# Design review: a nanobody against a bacterial response regulator

The target is a response regulator from the Terrabacteria group, possibly just one domain of it. The site spans helical surfaces and adjoining loops, with both acidic and hydrophobic side chains. The binder is a nanobody, and both chains are numbered sequentially, without an antibody numbering scheme.

Target sequence: MGSEGSAKLPDGLSGNQRERSQPFAMLLDDEPDTAEMYRLGLEAGGFRVAVATEAAELFEAIEHEVPDILVLDYRLRGMTAVDVLDVLRKDTRTAKVPVFILSNYLGDQDGAIDRVFAAGVLAWLKKPATPPKALARKLLQAVSRPRRPKG

Starting nanobody: QVQLQESGGGLVQPGGSLRLSCAASGDTSRIFLVGWYRQAPGHQRELVAVKMKRGLTFYTESVKGRFTISRDNARKMVYLQMNSLKPEDTAVYYCNARARNPEGDNGGSDKYWGQGTQVTVSS

The predicted pose of the binder on its target:
Amino acid sequence: MGSEGSAKLPDGLSGNQRERSQPFAMLLDDEPDTAEMYRLGLEAGGFRVAVATEAAELFEAIEHEVPDILVLDYRLRGMTAVDVLDVLRKDTRTAKVPVFILSNYLGDQDGAIDRVFAAGVLAWLKKPATPPKALARKLLQAVSRPRRPKG
Amino acid sequence: QVQLQESGGGLVQPGGSLRLSCAASGDTSRIFLVGWYRQAPGHQRELVAVKMKRGLTFYTESVKGRFTISRDNARKMVYLQMNSLKPEDTAVYYCNARARNPEGDNGGSDKYWGQGTQVTVSS
Repeated sequence: MGSEGSAKLPDGLSGNQRERSQPFAMLLDDEPDTAEMYRLGLEAGGFRVAVATEAAELFEAIEHEVPDILVLDYRLRGMTAVDVLDVLRKDTRTAKVPVFILSNYLGDQDGAIDRVFAAGVLAWLKKPATPPKALARKLLQAVSRPRRPKG
Repeated sequence: QVQLQESGGGLVQPGGSLRLSCAASGDTSRIFLVGWYRQAPGHQRELVAVKMKRGLTFYTESVKGRFTISRDNARKMVYLQMNSLKPEDTAVYYCNARARNPEGDNGGSDKYWGQGTQVTVSS
């Protein structure tokens, strides 16, 4: 069996390092070069970042540390971001974590846009229109908002 | 070290059911995530289902509502109940487990795989 990649975990998973209040973002994207580009941009914007290339890696990373914000590609191998969101919204630890979609897919088929917003996504961002610096700004804005009460 | 062994595969008609079993042995105390993957000829291995230690489950879209992952920690077993089987479910199914590695750099985890069990759905 070939090895499966794990999400890259940032240093400082201990509570001591979390005292610095650096926000933690997780990115789920199965395109390694694209994910690396956005990871570097988010880190330059002040985030600790974990990257997952499939849903199981995201869930694995969450078991180590719950993120302040999530960025999900919409189309994933054998599933969509909606499938991932269904799990996250049922877990009280992640139910209110802000989520962005970041994808090359336009969302113009199968009701994709409606489905992600029904699952509480903050925005659908198109990769060509969202360079890494712009993504970092949107994430910083989102992590400074009060979380919505569970309703 | 953890070892995983699948069983329960076989030949079944469309619409039928199978239950896959995965026996875990060795030091299973740090396992926090179990899952099933499958690989059809000519395709990459794909995630089918995940069960997390906290009880949450995840399924790939094509099996949602038809497959159920479950875990018996006392017996060190993971199961995949597969109902309403379709020819496109034909694949080798692999059990997977992820365990904490507290001595690893950056708080990583170890991944373990079984040998696989063949499921064939054909009329």

All structures here are computed rather than measured, so every effect on binding is a prediction. Each design changes the best one so far, called the reference, and is compared with it. Changed residues always belong to the binder.

## CDR3 and the acidic surface

Design 1 changes Asp105 to Asn and Gly107 to Lys in CDR3, and the pair is predicted to improve binding. Position 105 has no steady contact before or after, and Lys107 loses the glycine's backbone hydrogen bond to target His64. The contacts do not explain the gain, though a more positive loop may suit this acidic surface. This becomes the reference.

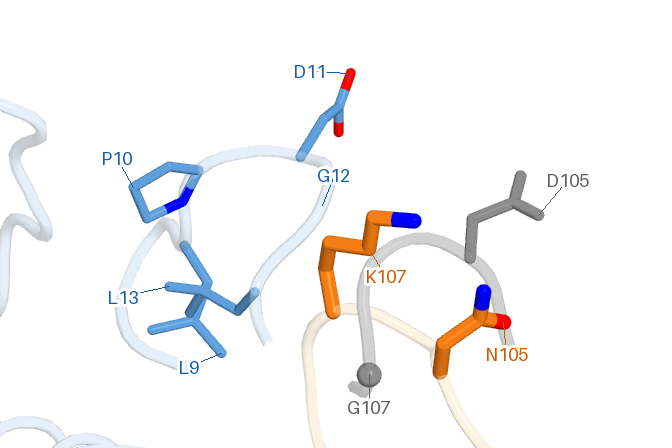
Gly107 to Lys and Asp105 to Asn, with old side chains gray, new ones orange, and target residues Leu9 to Leu13 blue. These views use one predicted model apiece and draw its polar contacts as dashes; the text follows the consensus of the predictions, so the two can differ.

Design 2 combines Arg54 to Ser in CDR2 with Arg98 to Lys and Arg100 to Leu in CDR3, and is predicted to be very harmful. In the reference, Arg54 lies near the like-charged target Arg93, Arg98 forms salt bridges with target Glu54 and Glu60, and Arg100 hydrogen-bonds to the backbone of target Glu63. The variant has no reliable pose. Losing the CDR3 arginines is a plausible but unisolated cause, and the reference stands.

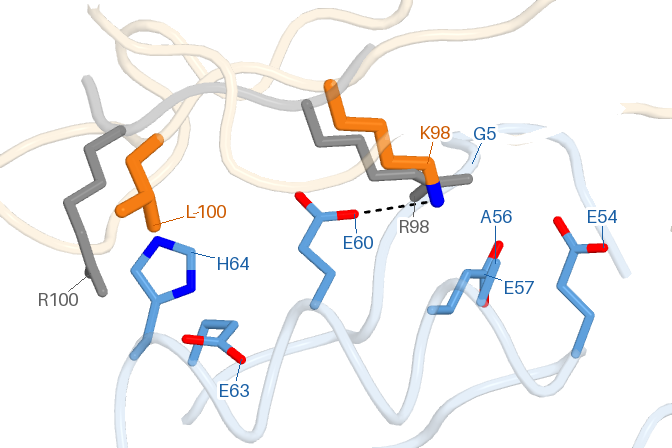
Arg98 to Lys and Arg100 to Leu, with target residues including Glu54, Glu60, Glu63 and His64.

## CDR2 and the hydrophobic patch

Design 3 changes Phe58 to Leu in CDR2, which is predicted to improve binding greatly. Leucine keeps the packing against target Phe59, Met79, Asp83 and Val87 while giving up Ala55 and Val84. Nearby, binder Lys53 gains a salt bridge to target Glu63, and Arg54 gains one to Asp91 plus a hydrogen bond to Thr92, although some contacts elsewhere disappear. The smaller side chain probably lets the loop settle better. Leu58 is carried forward.

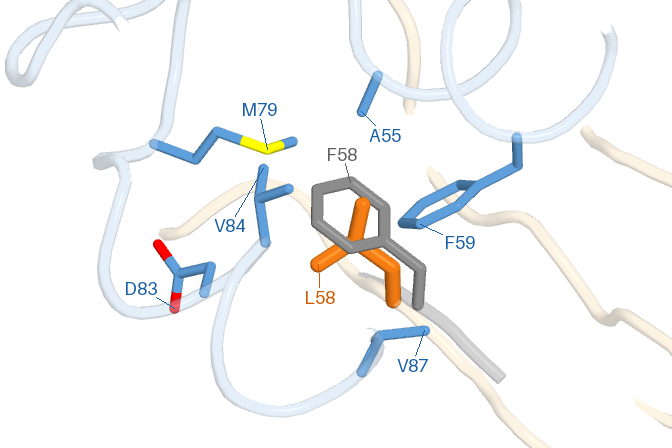
Phe58 to Leu among target Ala55, Phe59, Met79, Asp83, Val84 and Val87.

Design 4, with Phe32 to Trp in CDR1 and Leu56 to Tyr in CDR2, is predicted to impair binding severely. Trp32 adds target Phe59 to its packing against Glu60 and Glu63. Tyr56 keeps target Val87, Lys90 and Asp91 and adds a hydrogen bond to the Lys90 backbone. However, binder Tyr37 stops packing against target Glu54, and binder Met52 leaves Val87. The larger rings may displace their neighbors, and neither is kept.

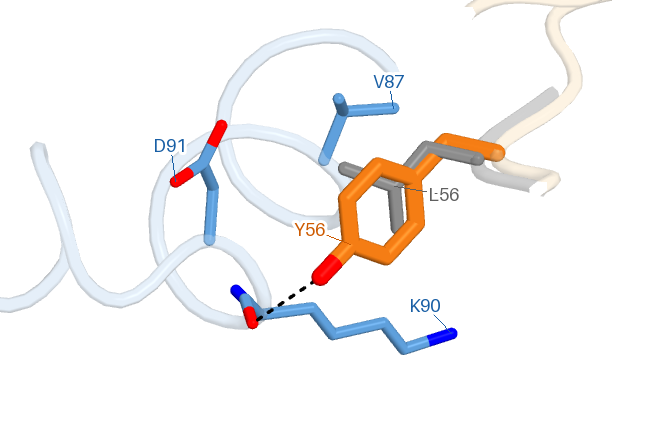
Leu56 to Tyr beside target Val87, Lys90 and Asp91.

## The rim around Glu63 and His64

Design 5 changes Met52 to Val in CDR2, and Gly108 to Gln and Ser109 to His in CDR3. Together they are predicted to be harmful. Val52 still meets target Phe59 but no longer reaches Val87, and Gln108 has no steady partner. His109 lies against target Glu60, Glu63 and His64 without the serine's hydrogen bonds to Glu60. Either loss could matter, and the reference is unchanged.

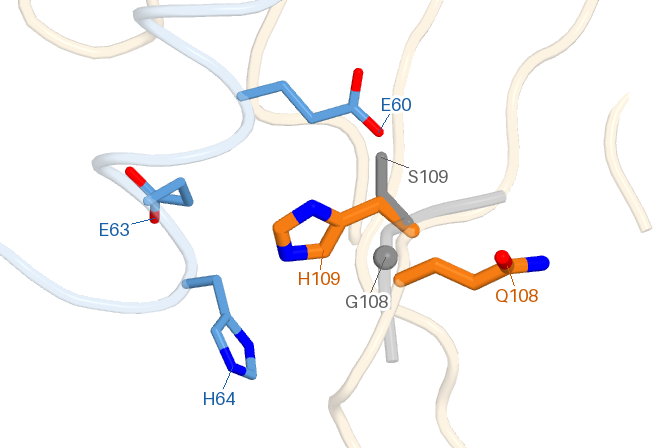
Ser109 to His and Gly108 to Gln near target Glu60, Glu63 and His64.

In design 6, Lys53 to Ser in CDR2 is predicted to be harmless, with no clear gain. The salt bridge to target Glu63 shrinks to a glancing contact, and binder Arg54 loses its hydrogen bond to target Thr92. Both interactions therefore look dispensable. The reference keeps Lys53.

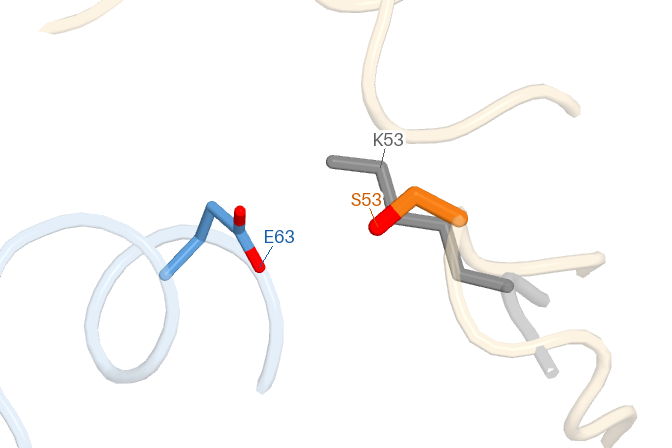
Lys53 to Ser beside target Glu63.

Design 7 changes Gly108 to Glu, with a neutral predicted effect. Glycine only brushes target Glu60 and His64, and glutamate only His64. The added negative charge probably stays too far from the acidic surface to matter. It is not adopted.

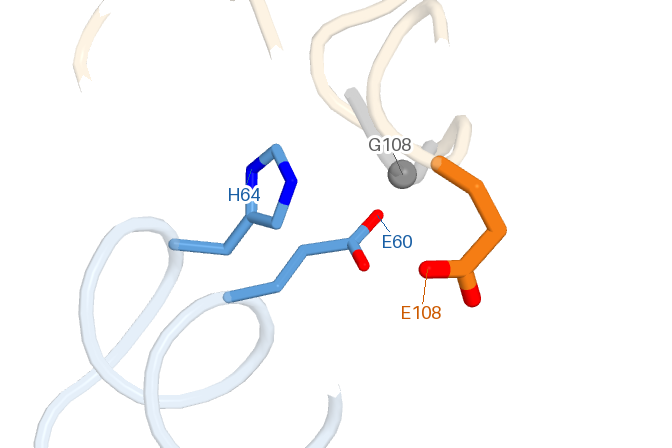
Gly108 to Glu near target Glu60 and His64.

Lys107 to Arg, design 8, is predicted to leave binding about the same. Lysine grazes target His64, while arginine keeps the charge and makes no lasting contact. Lys107 stays.

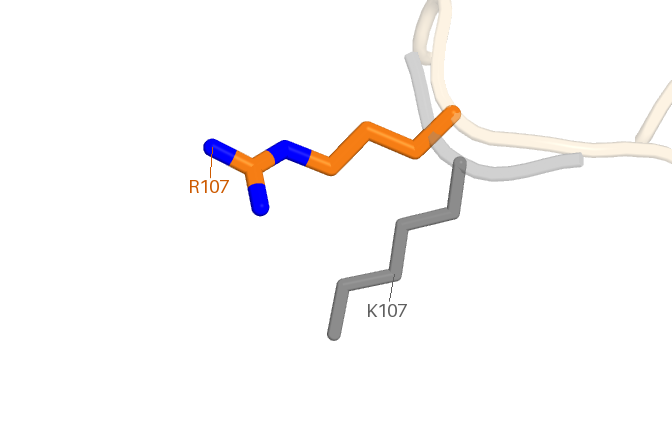
Lys107 to Arg, with no target residue close enough to draw.

Design 9 pairs Lys53 to Arg with Gly108 to Pro and is predicted to be harmless but no better. Arg53 trades the salt bridge with target Glu63 for a place near the like-charged Arg93, and Pro108 just skims His64. Binder Ser109 gains a hydrogen bond to His64, while Arg98 and Lys111 reach the target's N-terminal segment. Gains and losses may cancel, and the reference remains.

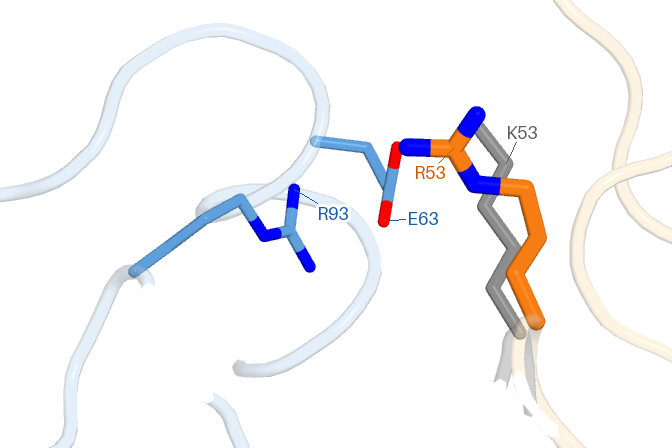
Lys53 to Arg with target Glu63 and Arg93.

## The loops around Phe59 and Glu60

Design 10 changes Leu33 to Arg in CDR1 and Lys111 to Arg in CDR3, and is predicted to impair binding greatly. In the reference, Leu33 lightly touches target Ala56 and Phe59, and Lys111 forms a salt bridge with Glu60. No dependable pose emerges for the variant. A long, charged side chain beside those nonpolar residues seems the likelier problem, but the changes are not tested separately. Both are dropped.

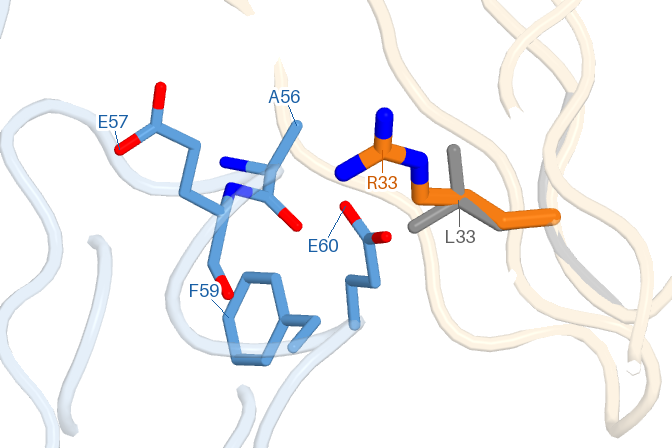
Leu33 to Arg, with the variant laid onto the earlier design's pose, near target Ala56, Glu57, Phe59 and Glu60.

For design 11, Leu58 to Tyr alone is predicted to be very harmful. Leucine rests against target Phe59, Met79, Asp83 and Val87, whereas the tyrosine variant cannot be placed with confidence. Together with design 3, this suggests that the patch accommodates an aromatic ring poorly, and a hydroxyl may add a desolvation cost. Leu58 is retained.

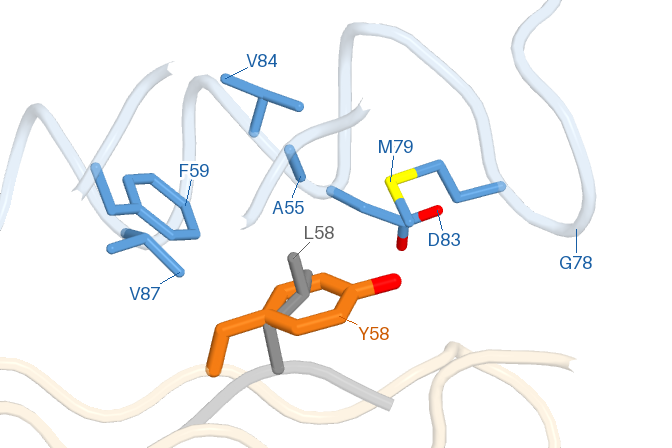
Leu58 to Tyr amid target residues including Phe59, Met79, Asp83 and Val87.

Design 12 changes Gly108 to Arg, and the predicted effect is negligible. Arginine makes only marginal contact with target His64. Since either charge is tolerated, this position probably lies outside the working interface. Gly108 stays.

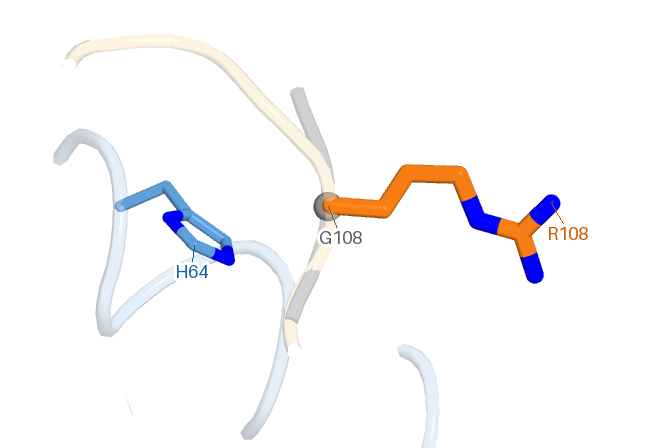
Gly108 to Arg near target His64.

Design 13 brings together Phe32 to Ile in CDR1, Arg54 to Gly in CDR2 and Gly104 to Pro in CDR3, and is predicted to be helpful. Ile32 keeps the packing against target Glu60 and Glu63. Gly54 gives up the bonds to target Asp91 and Thr92, and position 104 remains without a steady contact. Binder Lys53 and Arg100 lose salt bridges to Glu63, but Leu33 now packs against target Phe59 and Glu60, and the Arg45 backbone hydrogen-bonds to target Arg77. Less bulk may allow closer seating, though no single change can be credited. This is the new reference.

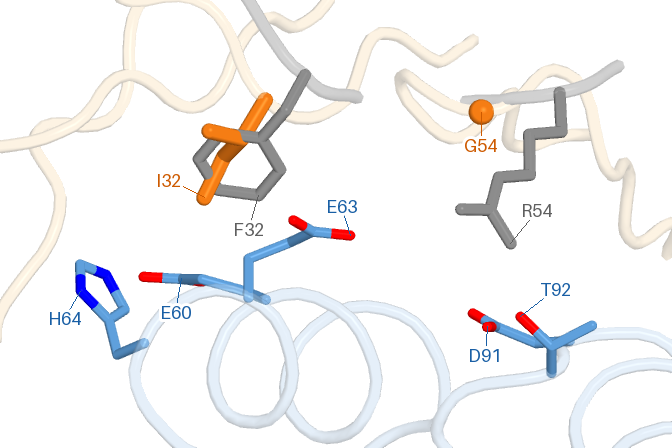
Phe32 to Ile and Arg54 to Gly, with target Glu60, Glu63, His64, Asp91 and Thr92.

## CDR2 and its neighbors from Met79 to Asp91

Design 14 changes Leu56 to Gln and Tyr59 to Trp in CDR2, and is predicted to impair binding. Gln56 keeps target Lys90 but loses Val87 and Asp91, while either ring at 59 scarcely meets target Met79. Binder Leu58 gains target Ala55 and Val84, and the Arg45 bond disappears. Lost nonpolar packing at 56 is a reasonable suspect. Neither change is kept.

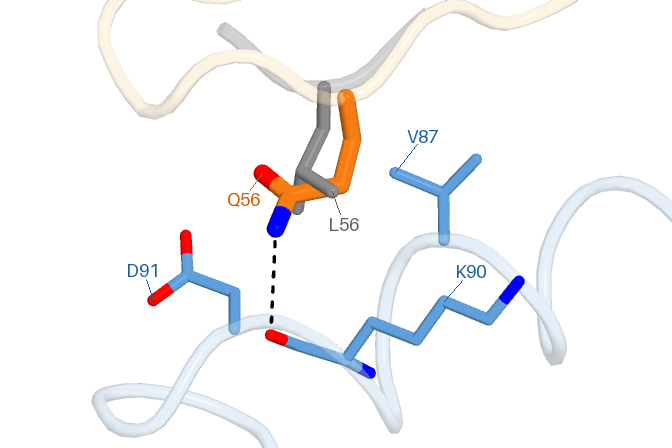
Leu56 to Gln beside target Val87, Lys90 and Asp91.

Leu58 to His and Arg98 to His, design 15, are together predicted to be very harmful. The binder adopts a different pose. His58 retains only target Phe59 from the old patch and hydrogen-bonds to Glu63 and Asp91. His98 leaves target Glu54 and Glu60 for Asp83 and Asp86. Removing a hydrophobic anchor and a charged one together probably lets the binder shift. The reference holds.

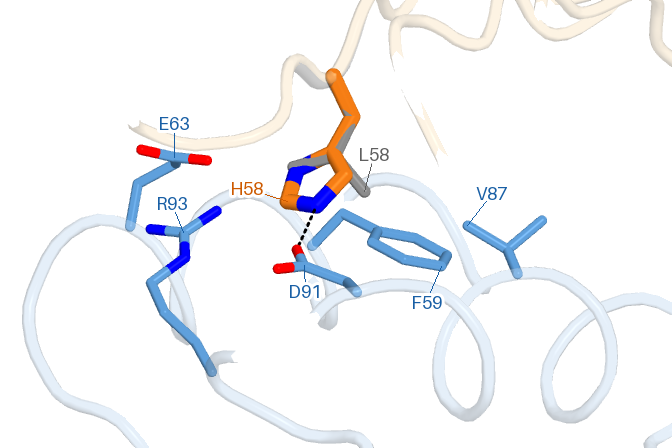
Leu58 to His, with the old binder laid onto the new pose, near target Phe59, Glu63, Val87, Asp91 and Arg93.

Design 16 changes Leu33 to Phe in CDR1, and Val50 to Ile and Tyr59 to Lys in CDR2, a combination predicted to be harmful. Phe33 and Ile50 both gain packing against target Ala56, while position 59 still only grazes Met79. Binder Arg98 stops packing against Ala56 and Glu60, so the added bulk may crowd it. The changes are discarded.

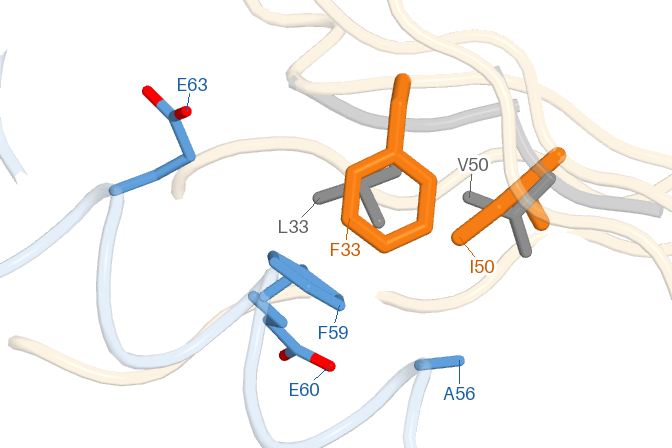
Leu33 to Phe and Val50 to Ile near target Ala56, Phe59, Glu60 and Glu63.

Design 17 combines Leu58 to Phe, Tyr59 to Ile and Arg100 to Lys, and is predicted to impair binding strongly. Phe58 meets the same target residues as leucine, and Ile59 loses the faint contact with Met79. Lys100 rests against target His64 without the arginine's hydrogen bonds to it and the Glu63 backbone. Backbone bonds from binder Arg45 and Glu61 to target Arg77 and Gly78 also vanish. The result fits the earlier preference for Leu58, though the other changes may contribute. None is adopted.

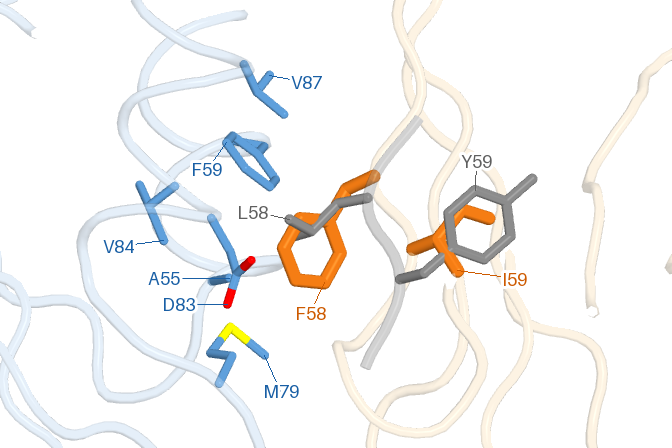
Leu58 to Phe and Tyr59 to Ile, with target residues including Phe59, Met79, Asp83 and Val87.

## What the target wants

The best design is design 13, predicted to bind far better than the start, with a confidently modeled interface. It carries Phe32 to Ile, Arg54 to Gly, Phe58 to Leu, Gly104 to Pro, Asp105 to Asn and Gly107 to Lys.

Final nanobody: QVQLQESGGGLVQPGGSLRLSCAASGDTSRIILVGWYRQAPGHQRELVAVKMKGGLTLYTESVKGRFTISRDNARKMVYLQMNSLKPEDTAVYYCNARARNPEPNNKGSDKYWGQGTQVTVSS

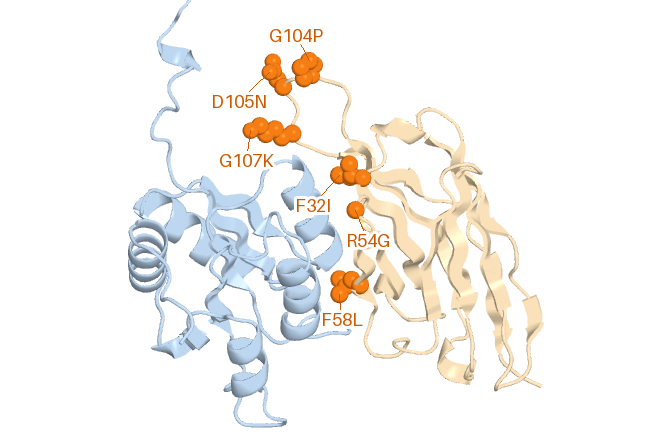
The whole final complex, with the target pale blue, the binder pale orange, and side chains that differ from the start as orange spheres.

The predictions favor flexible or branched nonpolar side chains over the target's Phe59, Met79 and Val87. Binder Leu58 has the clearest support, with Leu33, Met52 and Leu56 around it and Ile32 against target Glu60 and Glu63.

Along the acidic surface, they favor keeping binder Arg98 for target Glu54 and Glu60, Arg100 for the Glu63 backbone and His64, and a small hydrogen-bonding Ser109 for Glu60 and His64. Binder Lys111 and Lys64 add salt bridges to target Glu57 and Asp83. In the framework, Tyr37 bonds to target Glu54, while Arg45, Thr60 and Glu61 hold the loop at Arg77 and Gly78. Binder positions 53 and 108 look tolerant but offer no evident gain.

The predictions argue against aromatic rings at binder position 58. With less certainty, because the changes come in groups, they also disfavor extra bulk at 32, 33, 50 and 56, charge at 33, a polar residue at 56, and replacing Arg98 or Arg100.